# Replacements at the interface of a minibinder for an IraD/Gp25-like domain

## The target and its site

The target was an IraD/Gp25-like domain-containing protein, and the sequence used may be one domain of it. Gp25-like proteins are best known as parts of phage baseplates. The structures and the outcomes in this section were all computed; no binding was measured.

Target sequence: MKNDYATSVYWQPALNRPGERVSGLADIAQSMRIILGTPCGADLHRPDFGSNLYRYLDMPTEQAIPHVVRETVDALRRWEPRMQLLEVKPRAEAEHLWLRIRWQPITDGAPQMTEVAWR

Starting binder, 86 residues: GDENWEKFDELLEELDEVKREMEELVPQGKPGGIELLKKKFEELKEKLYQAIFELFENEDGDPEMADIMAANIDSIIEEIEELYRD

Structure prediction before any mutation:
């Protein structure tokens, strides 16, 4: 039995259902991580699903930024329709590159921030 | 399509070069070289925003993408400006 649909509304506490998680915002954030972390072609049932971020792994960070931004926006808008993007900003922290994604749910809600490790 | 992205990539390479030259010249205190580099940088900024317009805001435009991309270019520009501010 599925706990939630991918397009479900915001989480409401489910009485007598211990372990139920917030399905709306948390599910959207996890969907973003899955989309950005899945190379296009890796899902044989959905060969277009995912992103082409992997194409920029060997590019110098400053040169990669606009391509990473474009690919992130394109992939998320295509595969995660429950949100509207507000900002996509790559950040370098030590030896890691992160994507800071500001977004809001399309069903009304406060802006959210999700960080996704890119490399 | 590809031609406009190649132009954008070339401008980004020039921007990286401006950044590296500024990082070298500012600590050395070479004001004439810094002034010339600032002029090149100002022209490059205009070309970058025009390139964003050409990629994303023409007839079948994507203004949301243009805004997100411009904010990233703004951040890079601010980083370079901090090198010679003061």

The site combined a target helix and neighbouring strands. The helix offered a greasy strip (Ile65, Pro66, Val69, Val73) edged with charged and polar residues: Glu62, Gln63, His67, Arg70, Asp74 and Arg77. The strands added Gln84, Leu85, Leu86, Val88, Lys89 and Pro90.

The binder met this surface mainly with its first and third helices. From the first, Trp5 lay against the target's His67 and Arg70, Phe8 and Leu12 covered Pro66, and Asp9 hydrogen-bonded to His67. From the third, Met65, Ile68 and Met69 covered the valines, Pro66 and Arg70, Glu64 formed a salt bridge with Arg77, and Asn72 hydrogen-bonded to the backbone of Val88. Phe56, in the second helix, touched Arg70, and Asp62, in the loop before the third helix, paired with Arg77. This design was the first reference. Each round changed one or two binder residues in the current reference, which was itself replaced only when a variant was predicted to bind better.

## The arginine edge and the valine strip

The first round tested Asp62→Thr in the binder's loop. The variant was predicted to bind far worse, and the starting design remained the reference. Asp62 had formed a salt bridge with the target's Arg77, although it also sat close to the like-charged Asp74. Threonine has no charge to offer the arginine, and losing that attraction probably outweighed any relief near Asp74. The variant could not be placed reliably, so its own contacts are unknown.

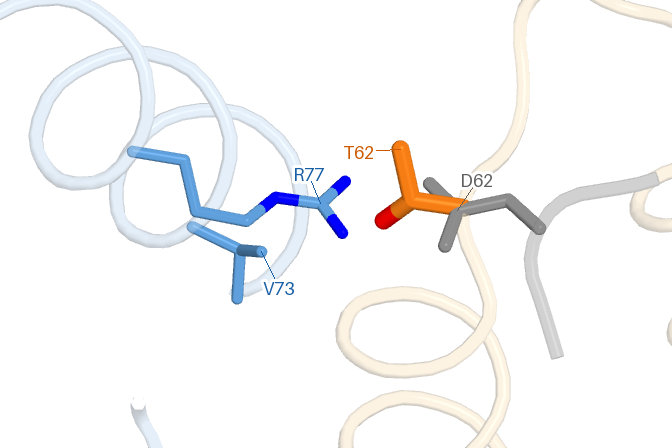
Binder Asp62→Thr, with the old side chain in gray, the new one in orange and target residues Val73 and Arg77 in blue; the variant is laid onto the earlier design's pose. The close-ups each come from a single predicted structure, whose polar contacts are dashed; the discussion ignores those that don't recur across predictions.

The next round combined Asp9→His, in the first helix, with Met65→Glu, in the third. The pair was predicted to be strongly deleterious and was not carried forward. Asp9 had hydrogen-bonded to the target's His67, while Met65 had rested on Arg70 and Val73. Glutamate is a poor substitute for a greasy side chain beside a valine, which may have contributed, but this round could not separate the two replacements. Again, no trustworthy placement emerged.

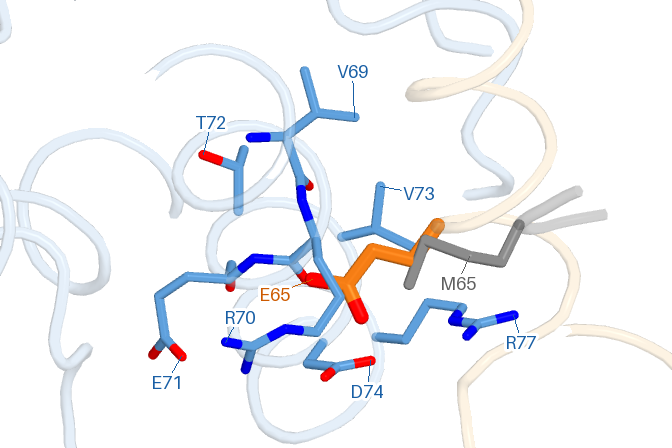
Binder Met65→Glu, laid onto the earlier design's pose, with target residues including Arg70, Val73 and Asp74.

Asp16→Tyr and Met69→Gln were then introduced together. This variant was predicted to bind better and became the reference. Asp16, in the first helix, had made only marginal contact with the target's Glu62; Tyr16 lay against it. In the third helix, Met69 had covered Pro66, Val69 and Arg70. Gln69 kept the first two contacts and added a side-chain hydrogen bond to the backbone of Pro66. Removing a negative charge near Glu62 may have helped, but the gain belongs to the pair. Asn72 also gained contact with Lys89.

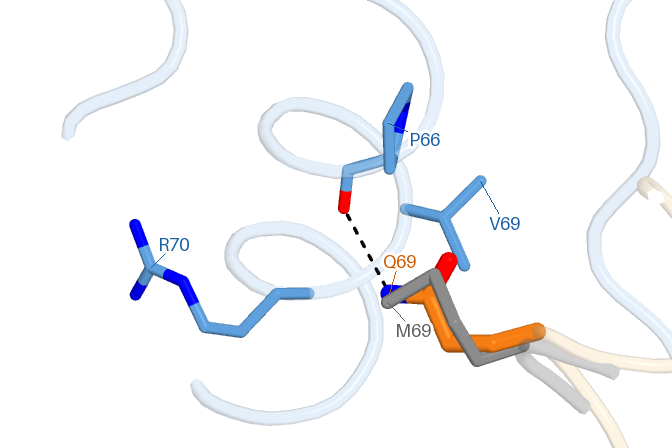
Binder Met69→Gln beside target residues Pro66, Val69 and Arg70.

Met65→Glu was next made alone in the new reference. It was predicted to bind far worse, so Met65 stayed. The methionine had bridged the target's Arg70 and Val73, one charged and one greasy. A glutamate might have been expected to suit the arginine, but that possible attraction evidently did not make up for the loss of a nonpolar side chain near Val73. With no dependable pose for the variant, this remains an inference.

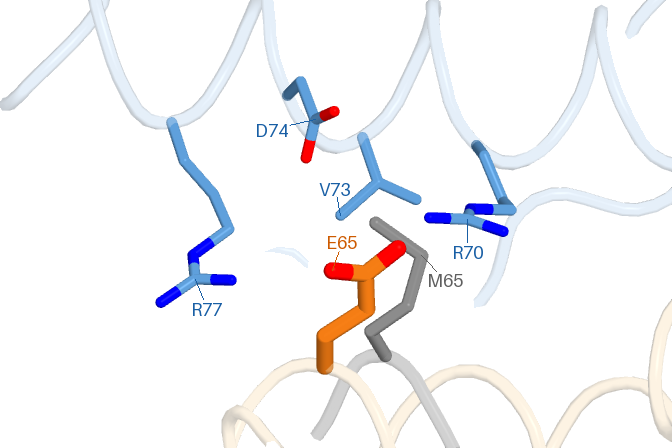
Binder Met65→Glu near target residues Arg70, Val73, Asp74 and Arg77.

## The first helix and the surface around Pro66

Glu13→Lys, in the first helix, was the following replacement. It was predicted to be beneficial, and Lys13 entered the reference. The contacts alone do not account for this: Glu13 had hydrogen-bonded to the target's Gln63, whereas Lys13 held no steady contact. One possible reason is charge, since a positive side chain should be more welcome than a negative one in the neighbourhood of Glu62.

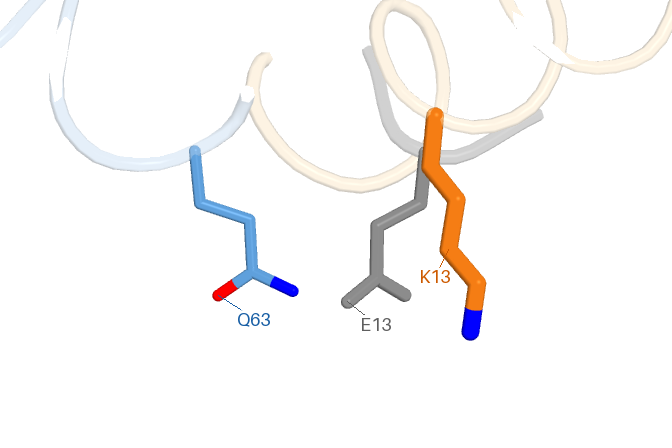
Binder Glu13→Lys, with target residue Gln63.

A further round paired Leu12→Met with Gln69→Leu. The variant was predicted to bind worse, and the reference was unchanged. Met12 still covered the target's Pro66, as Leu12 had. Leu69, however, touched only Arg70, giving up Gln69's contacts with Pro66 and Val69 and its hydrogen bond to the Pro66 backbone. Trp5 also lost Pro66 and His67, and Phe8 lost Pro66. New contacts from Asp9 to Arg70 and from Tyr16 to Ile65 did not compensate. Weaker cover over Pro66 is a plausible reason, though neither replacement can be blamed separately.

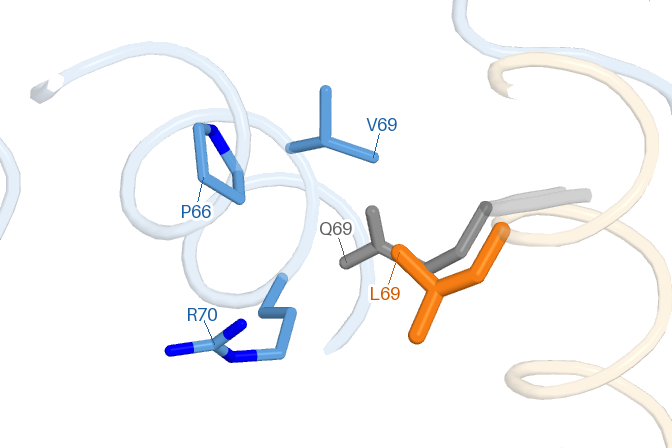
Binder Gln69→Leu beside target residues Pro66, Val69 and Arg70.

Asp9→Glu was then joined with Ala71→Ile. The combination was predicted to bind far worse and was set aside. Asp9 had hydrogen-bonded to the target's His67; the longer Glu9 instead reached Arg70 in a salt bridge and touched Pro66. Ala71, in the third helix, had scarcely met Lys89, while Ile71 lay against Glu87, a poor match of greasy and charged groups. Trp5 and Phe8 again lost their contacts with Pro66, and Trp5 its contact with His67. Either replacement could have contributed to this shift.

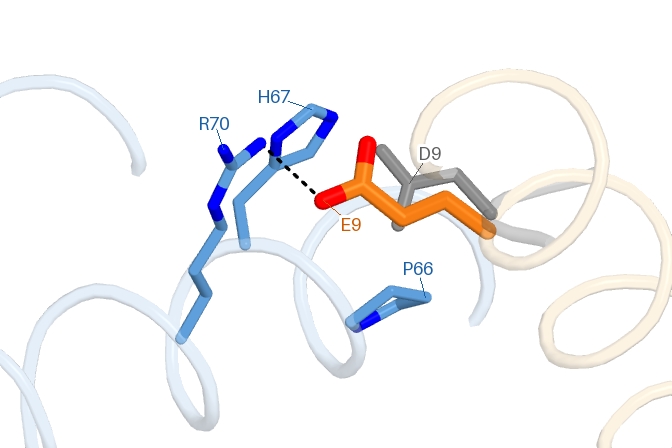
Binder Asp9→Glu with target residues Pro66, His67 and Arg70; the old binder is laid onto the new pose.

## Position 64 and its neighbours

Glu64→Arg was tried alone at the start of the third helix. It was predicted to be strongly deleterious, leaving Glu64 in the reference. Glu64 had formed a salt bridge with the target's Arg77. Arginine reverses the charge, so repulsion probably replaced attraction. In the model the binder took up a different pose, with Arg64 against Trp79 and Pro81 and hydrogen-bonded to the backbone of Arg78.

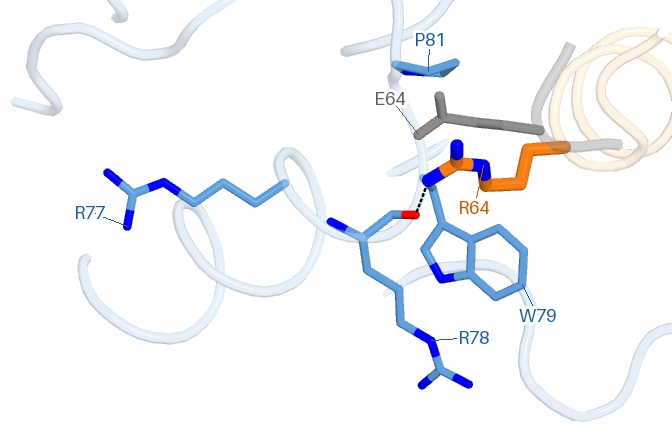
Binder Glu64→Arg with target residues Arg77, Arg78, Trp79 and Pro81; the old binder is laid onto the new pose.

Gln69→Ile came next, also alone. It was predicted to be neutral, and Gln69 was retained. Isoleucine kept the contacts with the target's Pro66 and Val69 but lost the glutamine's hydrogen bond to the Pro66 backbone. A better greasy match may have offset that lost bond.

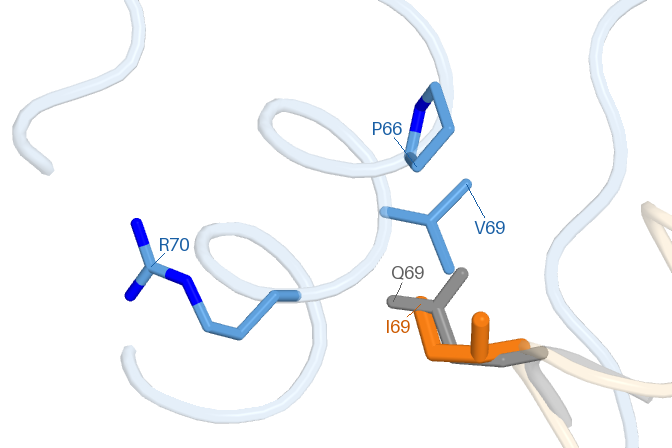
Binder Gln69→Ile beside target residues Pro66, Val69 and Arg70.

Phe8→Met and Glu64→Trp were made together. The pair was predicted to bind far worse, and neither replacement was kept. Phe8 had covered the target's Pro66 from the first helix, and Glu64 had paired with Arg77. Tryptophan carries no charge to replace that salt bridge, a likely part of the problem, but the effect of Met8 was not isolated. No reliable arrangement of the variant was obtained.

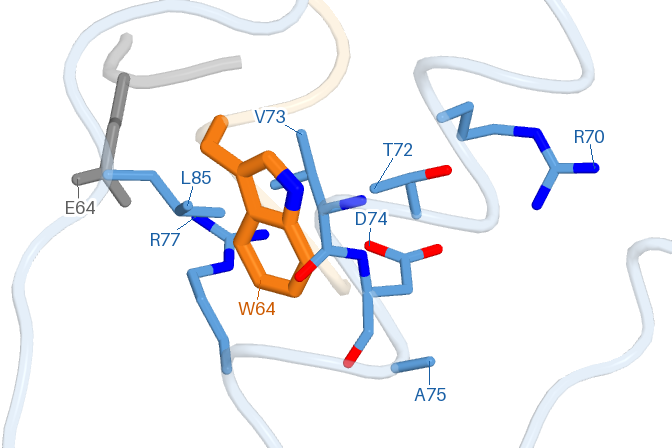
Binder Glu64→Trp, laid onto the earlier design's pose, with target residues including Val73, Arg77 and Leu85.

At Leu12, the replacement was Leu12→Phe. The variant was predicted to bind worse, so leucine remained. Phe12 still covered the target's Pro66 and added Ile65, while Asp9 gained contact with His67 and Tyr16 with Ile65. More contact therefore did not mean a better prediction. The larger ring may simply have fitted less well in a space that leucine already filled.

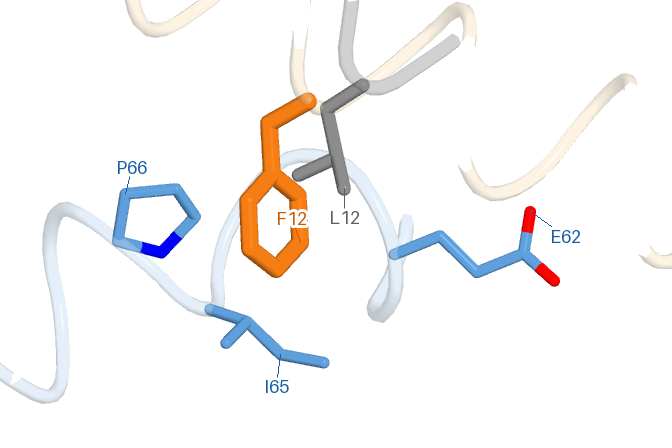
Binder Leu12→Phe with target residues Glu62, Ile65 and Pro66.

Arg20→Tyr was combined with Glu64→Leu. This was predicted to be strongly deleterious, and the reference stood. Each original residue had formed a salt bridge: Arg20, in the first helix, with the target's Glu62, and Glu64 with Arg77. Neither tyrosine nor leucine carries a charge that could preserve them, which offers a reasonable explanation for the pair as a whole. The variant's pose was too uncertain to show any substitute contacts.

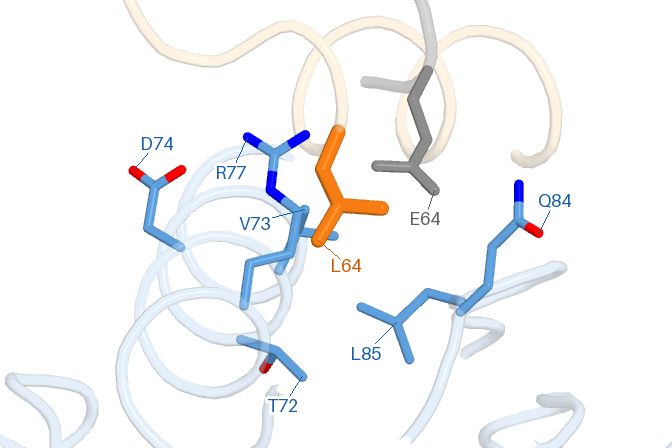
Binder Glu64→Leu, laid onto the earlier design's pose, with target residues including Asp74, Arg77 and Gln84.

## The loop at position 58 and the later third helix

Asn58→Ala, in the loop after the second helix, was joined with Gln69→Ile. The variant was predicted to bind better and became the reference. Neither Asn58 nor Ala58 held a steady contact with the target. Ile69 touched Pro66, Val69 and Arg70, Phe56 regained Arg70, Asp9 added contact with His67, and Asp62 no longer sat close to Asp74. Because Gln69→Ile had been neutral alone, Ala58 may have mattered, directly or through the combination, but the contacts do not show how.

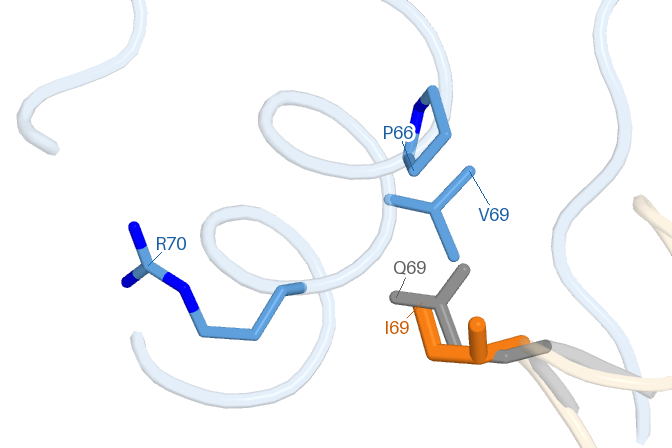
Binder Gln69→Ile beside target residues Pro66, Val69 and Arg70.

Asp2→Glu, near the start of the first helix, was paired with Ile76→Tyr, late in the third. The pair was predicted to bind far worse and was not adopted. Neither original residue had steadily touched the target, nor did Glu2. Tyr76 met the target's Glu62, but this new contact brought no predicted benefit. The contacts do not explain the size of the loss or divide it between the replacements.

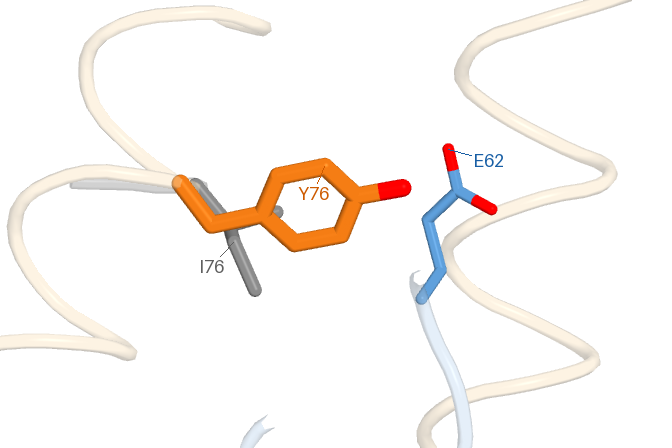
Binder Ile76→Tyr with target residue Glu62.

Ile76→Tyr was also tested with Asp9→Ser. Once more the variant was predicted to bind far worse, and the reference kept Asp9 and Ile76. Ser9 lost both the hydrogen bond and the contact with the target's His67, only grazing Pro66. Tyr76 now lay against Lys89 and hydrogen-bonded to the backbone of Pro90. Meanwhile, Trp5 lost His67, Phe56 lost Arg70 and Ile69 lost Pro66. The uncharged, shorter serine probably served His67 less well, although the tyrosine may have contributed too.

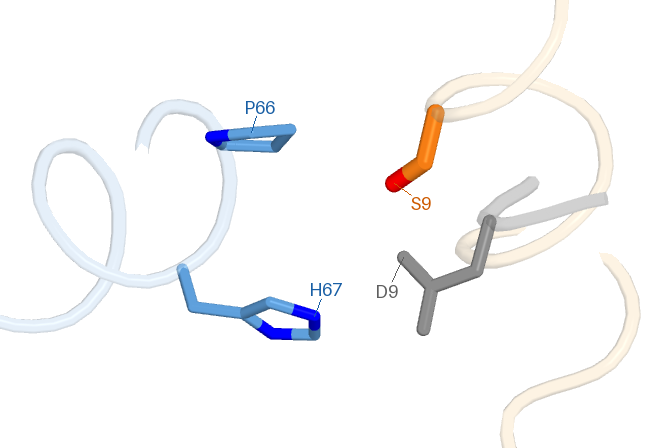
Binder Asp9→Ser with target residues Pro66 and His67.

Glu79→Asp, towards the end of the third helix, was made alone. It was predicted to be strongly deleterious, and Glu79 was retained. Neither side chain steadily touched the target, and the charge was unchanged. The only recorded loss was distant, Asp9's contact with His67, so the contacts give no adequate explanation.

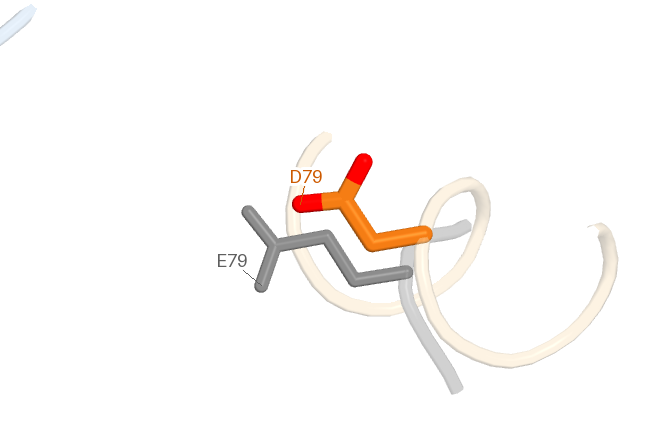
Binder Glu79→Asp, with no target residue close enough to be drawn.

## The final design and what the target favoured

The best design overall was the reference set by Asn58→Ala + Gln69→Ile. Relative to the starting binder it carried Glu13→Lys, Asp16→Tyr, Asn58→Ala and Met69→Ile, and it was predicted to bind far better.

Final binder: GDENWEKFDELLKELYEVKREMEELVPQGKPGGIELLKKKFEELKEKLYQAIFELFEAEDGDPEMADIIAANIDSIIEEIEELYRD

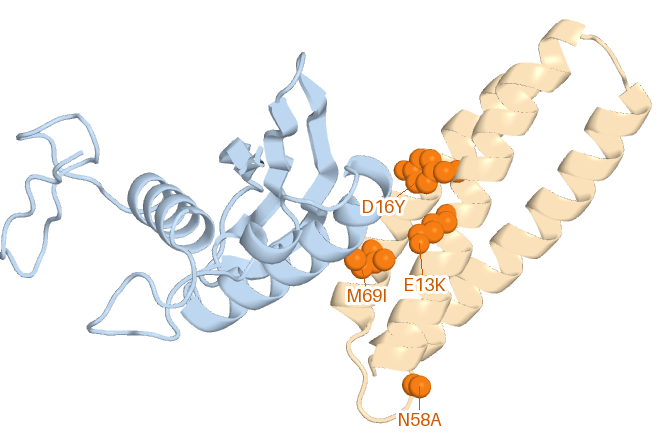
The whole final complex, with the target in pale blue, the binder in pale orange and the side chains that differ from the start as orange spheres.

The predictions favour a binder that covers the target's Pro66 with compact, greasy side chains and answers the charges around it. Leu12 suited Pro66 better than phenylalanine; methionine there was tried only within a losing pair. Position 69 was more forgiving: glutamine and isoleucine were predicted to be equivalent in a direct exchange, while leucine appeared only in a losing pair. Met65, between Arg70 and Val73, should stay nonpolar, since glutamate failed there even alone.

At Arg77, the predictions favour negative charge from both Asp62 and Glu64. Threonine at 62 and arginine at 64 each failed alone, and the tryptophan and leucine variants at 64 agree, though both came in pairs. Around Glu62, Tyr16 and Lys13 accompanied gains, and the salt bridge from Arg20 seems worth keeping, although its replacement was never isolated. Asp9 appears well matched to His67, but histidine, glutamate and serine were all tested alongside other changes.

Trp5, Phe56, Ile68 and Asn72 were never replaced, so their importance rests on modelled contacts alone. Two cautions remain. Extra contacts did not guarantee a better prediction, as Phe12 showed. Nor were positions away from the target free to change: Glu79→Asp was costly, and both pairs containing Ile76→Tyr fared badly. The predictions therefore favour keeping Glu79 and Ile76 and testing such positions one at a time.